# A nanobody against a mycobacterial kinase, swap by swap

The target is a serine/threonine-protein kinase from Mycobacteriales: MGERGSLAAGQVIGGYTVIRTLGAGGMGTVYLVAHPRLPRHQALKVLSSALGGDPSFRERFRREADLAARLDHPNIVSVQDAGVDGDVMWIAMQYVDGTDTAAMLRDADGPLPAGTVVEIIAQVAAALDYAHAKGTLHRDVKPANILVVAPASDVRGPVGALPVPRALIGDFGVARLLSETTDLTGTGNMIGTLAYAAPEMFSGAPLTPAVDVYALAARCTNYSVAHRCSQRLISSR

The starting nanobody is: DVQLVESGGGLVQPGGSLRLSCAASESSIEIYSIAWYRQGPGEQRELVAVINGKRNTAYADSVKGRFTISRDNAKNMVYLLMSNLRPEDTAVYYCNRPYRKPWGQGTQVTVSS

A model of the two together, with the target as the first chain:
Amino acid sequence: MGERGSLAAGQVIGGYTVIRTLGAGGMGTVYLVAHPRLPRHQALKVLSSALGGDPSFRERFRREADLAARLDHPNIVSVQDAGVDGDVMWIAMQYVDGTDTAAMLRDADGPLPAGTVVEIIAQVAAALDYAHAKGTLHRDVKPANILVVAPASDVRGPVGALPVPRALIGDFGVARLLSETTDLTGTGNMIGTLAYAAPEMFSGAPLTPAVDVYALAARCTNYSVAHRCSQRLISSR
Amino acid sequence: DVQLVESGGGLVQPGGSLRLSCAASESSIEIYSIAWYRQGPGEQRELVAVINGKRNTAYADSVKGRFTISRDNAKNMVYLLMSNLRPEDTAVYYCNRPYRKPWGQGTQVTVSS
């Protein structure tokens, strides 16, 4: 692969064939891929190869991927497989046709409609409650990790109105994996994530579900509907 | 990323039919939902119909039973077949991926006798 680690169409990683790039971020690149044996498409997250040579990081990666794969909830992006191909670590997950809430905020002509925001937050809160009951923290709740599915057969409500949004949260456990390496404690990319992080994440104290609730509450402020979202977060506990 | 261009609008009499086309380029639309929207004079843009990658469809109540959205992935096209057209269907019609900007130029549909 080239200098930026971008995979070309037709390239095979973990048995999956790359079709195109879906997005790139600080932790890696997400591709649309074809399954090796079934006629279906998936999203494949390929983590930075710089970390793939570290056996300790690989073991933690495997553990976090296994924990995320056990989560089965309609509002959690399903992790379907994970592995290592040479120094390349990858996670195969369900493909979500839609957008993320960071892109929605960027592309909106003003604040998102309050009903839409409340519904997205309620669904993400339900997903977090489920994961927390299973002992799994997200640790990186942010707009880029909240996906909104494109409208489909569920068009209901007033004529011409968008259907009730369906939201999923992704990237469970990835922040813990990254925070346990020295590269994550001093980078500028961490500053954006740290703007929403609960204070105890900096102290070394054991983390609790409150870190995810704190981050979700910050999203209510980002979306300019803090009062209704706070009411929903309280009732979802 | 995928580029979408609308065509097929025109003047049609009430009760008539018209087929709009949404031509995609730059990337395949196979996995994406594509939607048709419309904006009448002085009105806000409203969702008319949507089709996802698995060909599931949804329609606004105002057009259900009269409009049909379809896709031809081999030609990288999405269509809106409009039947039994009414004056209130007069609008500029746009196709796009849901939640995306920018909007194309659209295609004008005018229903009048």

Residues are numbered sequentially along each chain, without an antibody numbering scheme. All structures and outcomes here are computed, and none has been confirmed by experiment.

The starting nanobody touches three neighbouring regions of the kinase. CDR1 meets Arg20, Leu32, His41, Tyr95 and Asp97. CDR2 lies against the stretch from Pro151 to Val155. CDR3 puts its Tyr99 on a largely nonpolar patch formed by the kinase's Thr99, Met104, Val148 and Pro151, and reaches the acidic pair Asp107 and Asp109. Each variant is made from the working design, meaning the best so far, and compared with it. Swaps always name nanobody residues.

## 1. Ser27 to Phe, Val50 to Ser

This variant is likely a looser binder than the working design. Ser27 in CDR1 only grazes the kinase's Arg20, while Val50 in CDR2 rests on its Pro151. The variant has no reliable pose, so its contacts are unknown. Serine may be too small and polar for the proline ring, but the bulky phenylalanine could equally be responsible.

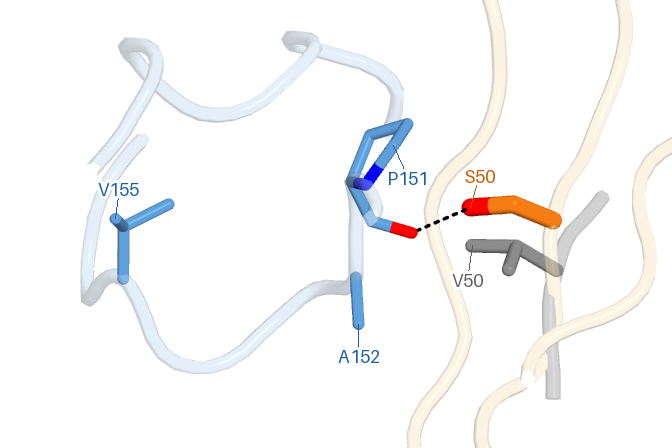
Val50 to Ser near Pro151, Ala152 and Val155, with the old side chain gray, the new one orange and target residues blue. In every panel, a dashed line is a polar contact in that particular model; the text goes by what most predictions agree on, which may be fewer bonds.

## 2. Ser28 to Asn, Tyr99 to Leu

The double mutant should bind less avidly than the working design. The backbone of Ser28 hydrogen-bonds to the target's Arg20, and Tyr99 covers the nonpolar patch. Leucine keeps the hydrophobic character but lacks the broad, flat ring, which may matter there. With two swaps and no dependable pose, that remains a guess.

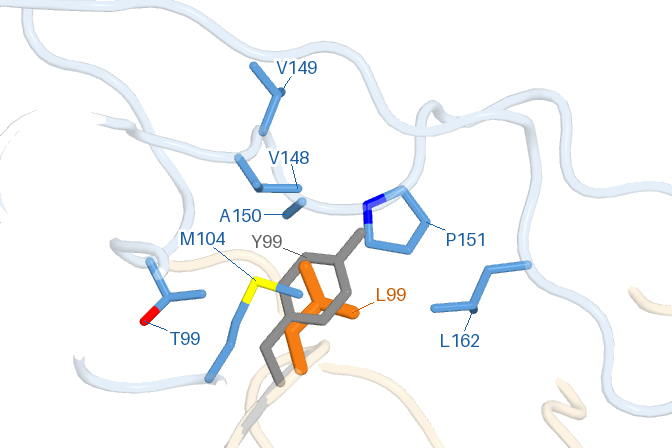
Tyr99 to Leu beside the target's Thr99, Met104, Val148 and Pro151.

## 3. Ile31 to Val, Lys101 to Gly

With these swaps, predicted binding comes out stronger, and the variant becomes the working design. Val31 keeps isoleucine's packing on the kinase's Leu32 and His41 but no longer reaches Tyr95. Gly101 gives up lysine's salt bridge to Asp109 and hydrogen-bonds to Asp107 through its backbone.

Other nanobody residues fill in. Framework Arg45 takes over the bridge to Asp109, and Leu47 packs on the target's Leu162. Arg100 loses a bond to the kinase's Gly98 backbone, but now lies on its Thr99 and pairs with Asp107. Trimming the side chains may let the nanobody settle more closely, though neither swap can be credited alone.

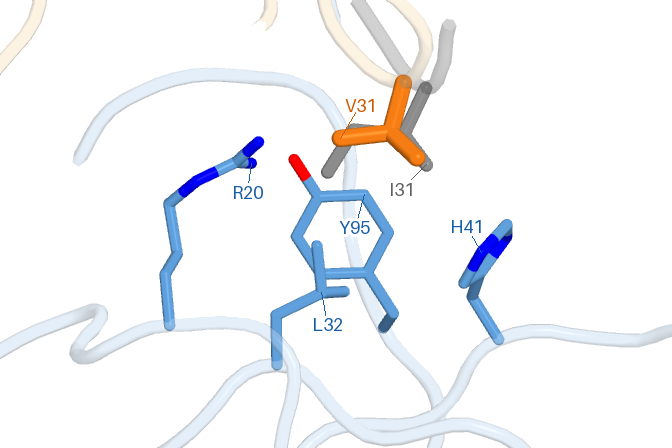
Ile31 to Val among the target's Arg20, Leu32, His41 and Tyr95.

## 4. Ala58 to Val, Arg100 to Pro

Binding is likely far looser than for the working design. Ala58 in CDR2 sits against the kinase's Ser153, where valine would need more room. Proline at 100 removes the charge that pairs with Asp107 and restricts the CDR3 backbone. Either could be costly, and the variant yields no trustworthy pose to tell them apart.

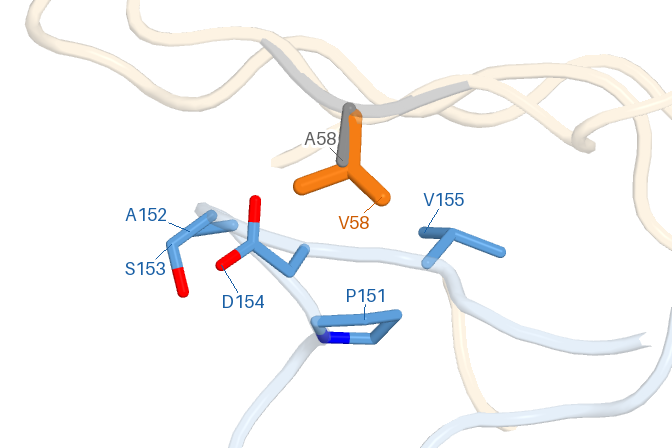
Ala58 to Val, laid onto the earlier design's pose, near the target's Pro151, Ala152, Ser153 and Val155.

## 5. Thr57 to Arg, Tyr59 to Arg

This mutant should bind more avidly, and it replaces the working design. Previously, Thr57 only brushed the kinase's Ala152 and Ser153, and Tyr59 had no consistent partner. Now Arg57 packs on the target's Val159 and makes backbone-to-backbone hydrogen bonds with Pro158 and Gly160, while Arg59 does likewise with Gly160 and Leu162. The nanobody's Ala58 also gains packing on Leu162, and its Tyr32 on Arg20.

Neither arginine forms a salt bridge with the target. The gain seems to come from the two main chains lining up, much as strands do in a sheet.

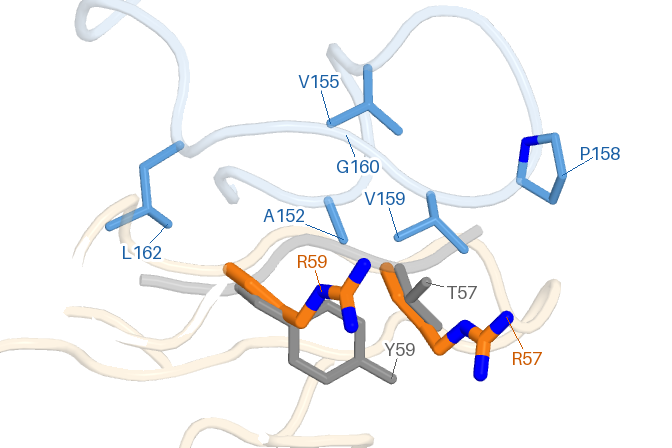
Thr57 to Arg and Tyr59 to Arg along the target's Pro158, Val159, Gly160 and Leu162.

## 6. Arg57 to Thr, Gly101 to Lys

With both starting residues restored, computed binding comes out much weaker. Thr57 has no lasting contact with the kinase, and Arg59 loses its bond to Gly160. Lys101 regains the salt bridge to Asp109, while Arg100 leaves the target's Thr99 for the Gly98 backbone. Arg59 evidently cannot sustain the full pairing in this setting, and the recovered bridge does not make up for the losses.

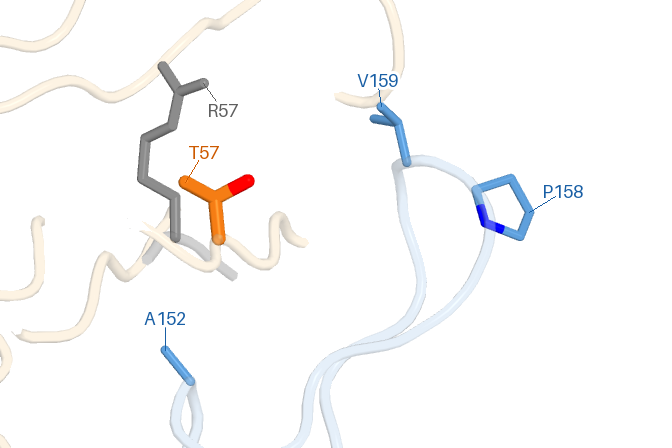
Arg57 to Thr near the target's Ala152, Pro158 and Val159.

## 7. Ile51 to Leu, Arg97 to Ala

The variant is likely a much looser binder than the working design. Ile51 in CDR2 and Arg97 in CDR3 make only glancing contact, with the kinase's Ala152 and Gly98 respectively. No convincing pose emerges, and such light contacts do not explain the drop. These residues may instead support the nanobody's own loops.

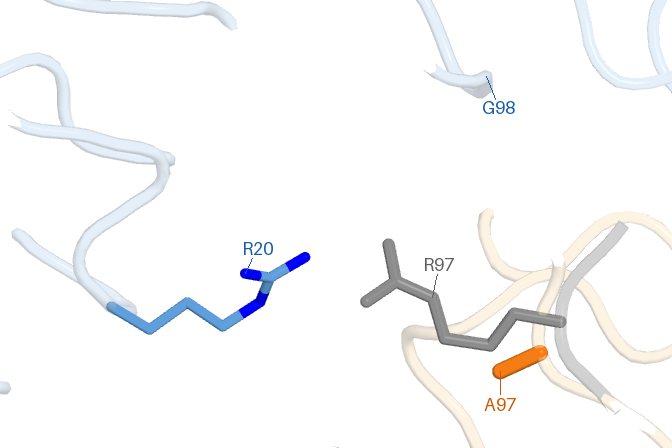
Arg97 to Ala, laid onto the earlier design's pose, near the target's Arg20 and Gly98.

## 8. Tyr99 to Trp, Arg100 to Leu

This CDR3 mutant should bind less avidly than the working design. Trp99 keeps all of tyrosine's partners and extends to the kinase's Val149 and Ala150, although the nanobody's Pro98 loses Ala150. Leu100 packs on the target's Thr99 and Ala103 as arginine does, and avoids the like charge of Arg106, but cannot pair with Asp107. The lost bridge may outweigh the wider coverage, or the indole may crowd its neighbour.

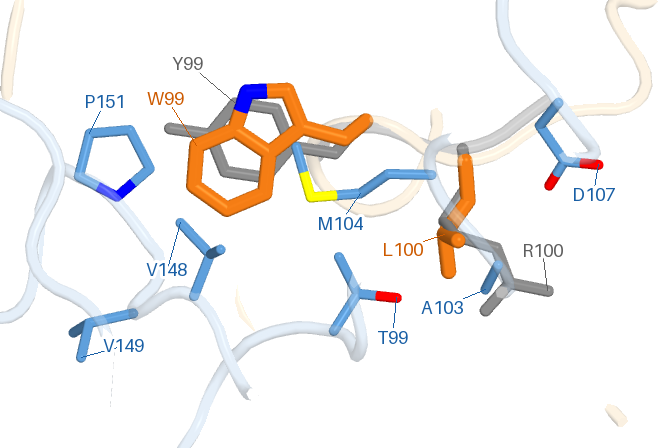
Tyr99 to Trp and Arg100 to Leu against the target's Thr99, Ala103, Met104, Asp107 and Val148.

## 9. Asn56 to Leu, Gly101 to Asn

With this pair, modelled binding comes out far weaker. Asn56 skims the kinase loop around Val155, and the Gly101 backbone bonds to Asp107. The variant cannot be placed with confidence. A side chain at 101 may obstruct that close approach, but leucine at the loop's edge is also a candidate.

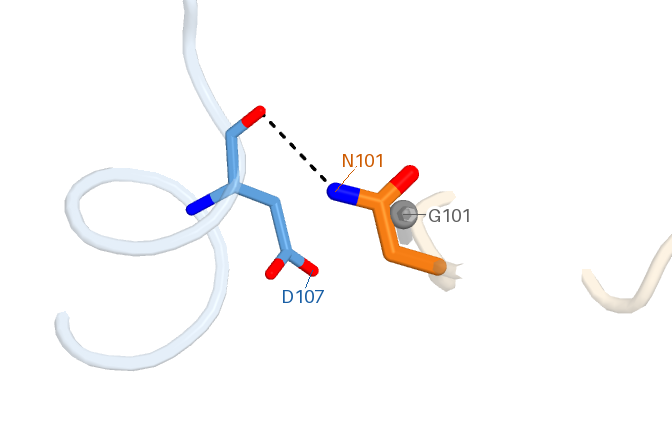
Gly101 to Asn beside the target's Asp107.

## 10. Arg57 to Ile, Arg100 to His

Here the nanobody is likely far looser than the working design. Ile57 loses both the backbone pairing and the packing on the kinase's Val159. His100, shorter than arginine and mostly uncharged, only grazes the target's Thr99 and Asp107. Two anchors go together, and a new bond from the nanobody's Asn52 to the Ala152 backbone is apparently small compensation.

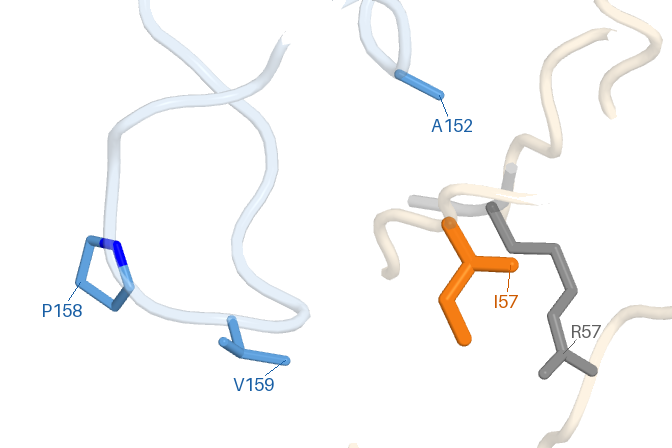
Arg57 to Ile near the target's Ala152, Pro158 and Val159.

## 11. Arg100 to His, Gly101 to His

The double histidine mutant should bind much less avidly. His100 again lacks the salt bridge, and His101 leans on the kinase's Asp107 without glycine's backbone bond. The nanobody's Tyr99 also loses the target's Met104. In CDR2, Asn52 and Arg57 add bonds to the kinase backbone, so the damage probably lies in CDR3.

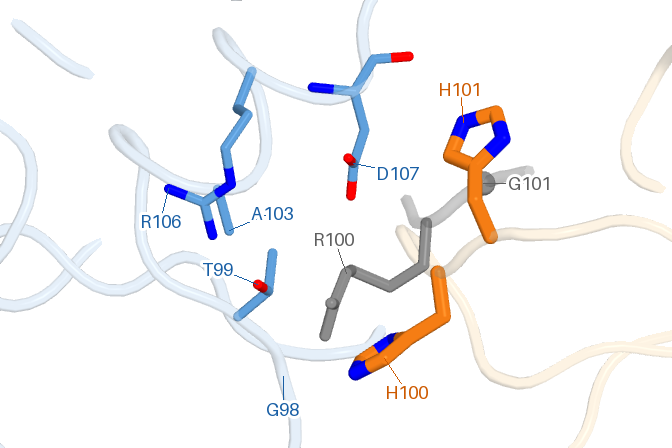
Arg100 to His and Gly101 to His near the target's Thr99, Ala103, Arg106 and Asp107.

## 12. Val31 to Thr, Asn56 to Lys

With these swaps, predicted binding comes out stronger, and this becomes the working design. Threonine is shaped like valine but carries a hydroxyl. Thr31 gives up the kinase's His41, keeps Leu32, and hydrogen-bonds to Arg20 through both backbone and side chain. Where Asn56 merely skimmed the target loop, the longer Lys56 packs on Val155 and bonds to its backbone. Both residues combine nonpolar contact with hydrogen bonding, and either or both may account for the gain.

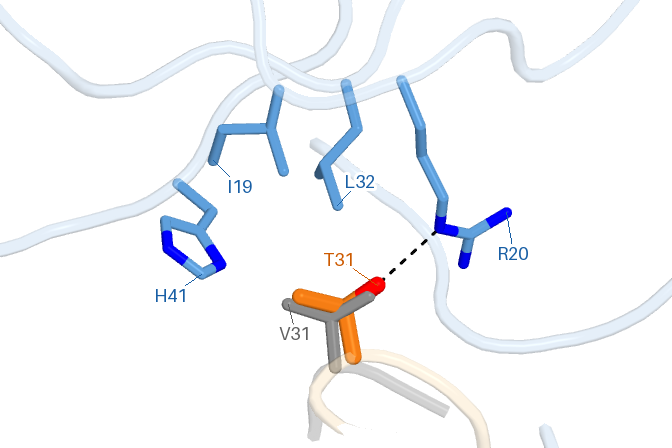
Val31 to Thr among the target's Ile19, Arg20, Leu32 and His41.

## 13. Arg57 to Ser, Ala58 to Thr

This variant is likely a far looser binder than the working design. Thr58 keeps alanine's packing on the kinase's Pro151 and Leu162, adds Ala152, and bonds to the Ala161 backbone. But Ser57 loses the main-chain pairing, Lys56 lets go of Val155, and Arg59 loses its bond to Leu162. The CDR2 segment seems to work as a unit, so one residue's gains count for little when its neighbours detach.

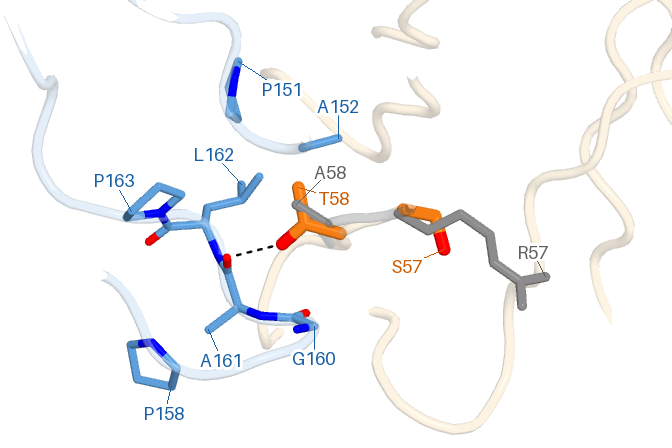
Ala58 to Thr and Arg57 to Ser near the target's Pro151, Pro158, Gly160, Ala161 and Leu162.

## 14. Tyr32 to Lys, Ser33 to Ala

The CDR1 mutant should bind far less avidly. Lys32 still lies against the kinase's Arg20, but puts a positive charge where an aromatic ring was. Ala33 has no hydroxyl and loses the hydrogen bond to the target's Asp97. Both changes look unfavorable, and the effect spreads: the nanobody's Lys56, Ala58 and Pro98 lose packing on Val155, Pro151 and Ala150 respectively.

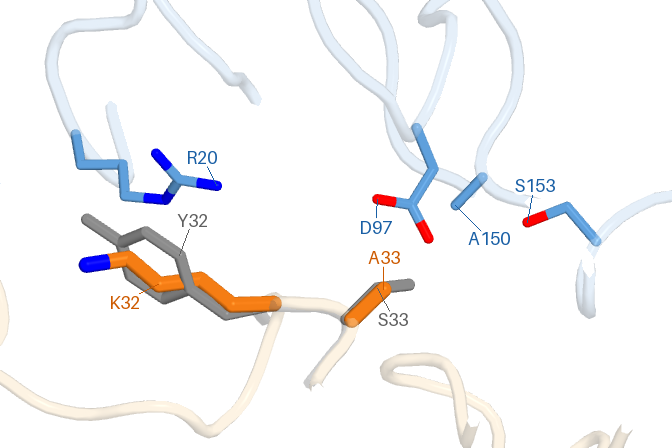
Ser33 to Ala and Tyr32 to Lys near the target's Arg20 and Asp97.

## 15. Thr31 to Ser, Ile51 to Leu

With these conservative swaps, computed binding comes out much weaker. Ser31 retains the hydrogen bonds to the kinase's Arg20 but, lacking threonine's methyl, loses Leu32. Leu51 remains marginal to the interface. The pose shifts, bringing the nanobody's Glu46 onto the target's Gly160 while Val50 leaves Ala152 and Lys56 leaves Val155. Leu51 also appears in variant 7, so the missing methyl may not be the whole cause.

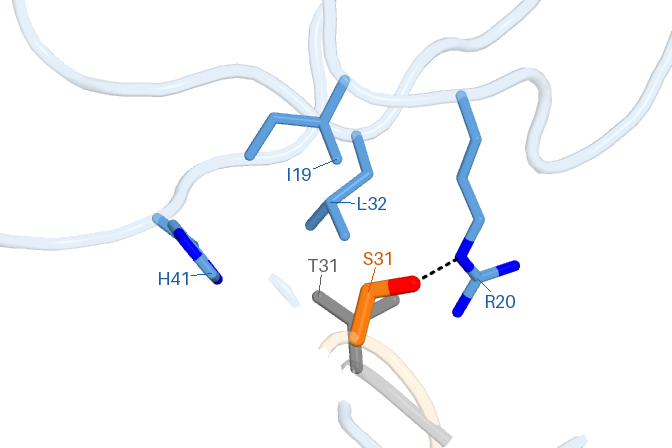
Thr31 to Ser among the target's Ile19, Arg20, Leu32 and His41.

## 16. Tyr32 to Phe, Arg57 to Leu

Binding is likely looser than for the working design. Phe32 rests on the kinase's Arg20 just as tyrosine does. The pose moves, however: Leu57 pairs with the target's Ser153 backbone instead of Pro158 and Gly160, and Arg59 bonds to Asp154. The nanobody's Val50 and Asn52 lose Ala152, and Asn52 also loses Ser153. CDR2 thus finds another register, apparently a poorer one.

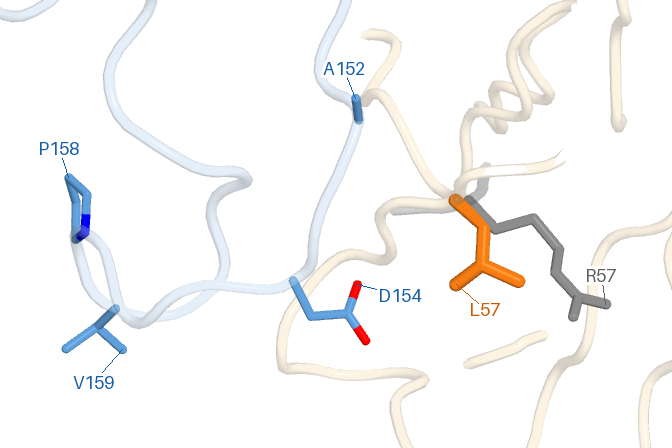
Arg57 to Leu near the target's Ala152, Asp154, Pro158 and Val159.

## 17. Val50 to Glu, Arg100 to Tyr

This mutant should bind much less avidly than the working design. Glutamate brings a charge to where Val50 meets the kinase's nonpolar Pro151 and Ala152, and tyrosine cannot replace Arg100's salt bridge to Asp107. Both are plausible penalties, but there is no credible pose to check them against.

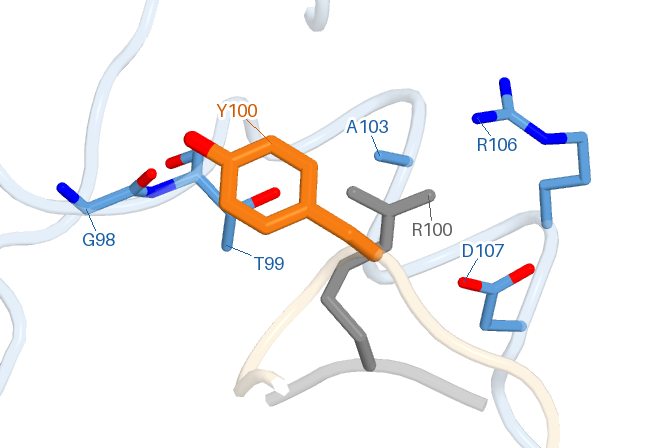
Arg100 to Tyr, laid onto the earlier design's pose, near the target's Thr99, Ala103, Arg106 and Asp107.

## The resulting design

The best design overall is variant 12: DVQLVESGGGLVQPGGSLRLSCAASESSIETYSIAWYRQGPGEQRELVAVINGKRKRARADSVKGRFTISRDNAKNMVYLLMSNLRPEDTAVYYCNRPYRGPWGQGTQVTVSS

It differs from the start by Ile31 to Thr, Asn56 to Lys, Thr57 to Arg, Tyr59 to Arg and Lys101 to Gly. It is predicted to bind far better, and its interface is modelled with confidence.

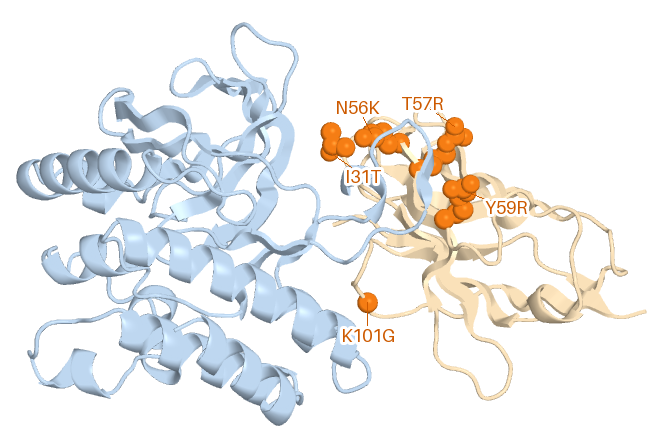
The final complex, with the target pale blue, the nanobody pale orange and the side chains changed from the start as orange spheres.

## What this target wants

Because the swaps come in pairs, preferences at single positions are inferences. In CDR2, the predictions favor main-chain pairing of Arg57 and Arg59 with the kinase's Pro158, Gly160 and Leu162, with Lys56 reaching Val155. Every variant that replaces Arg57 loses its pairing and fares worse. Small nonpolar residues at 50 and 58 suit the target's Pro151.

In CDR3, they favor Tyr99 on the nonpolar patch, Arg100 bridging to the kinase's Asp107, and glycine at 101 offering its backbone to the same aspartate. Framework Arg45 and Leu47 cover the target's Asp109 and Leu162.

In CDR1, they favor threonine at 31, with a hydroxyl for the kinase's Arg20 and a methyl for its Leu32, then an aromatic ring at 32 and Ser33 for the target's Asp97.

The predictions argue against polar residues at 50, a positive charge at 32, losing Arg100, or adding a side chain at 101. They also suggest leaving Ile51 and Arg97 alone, however lightly these two touch the kinase.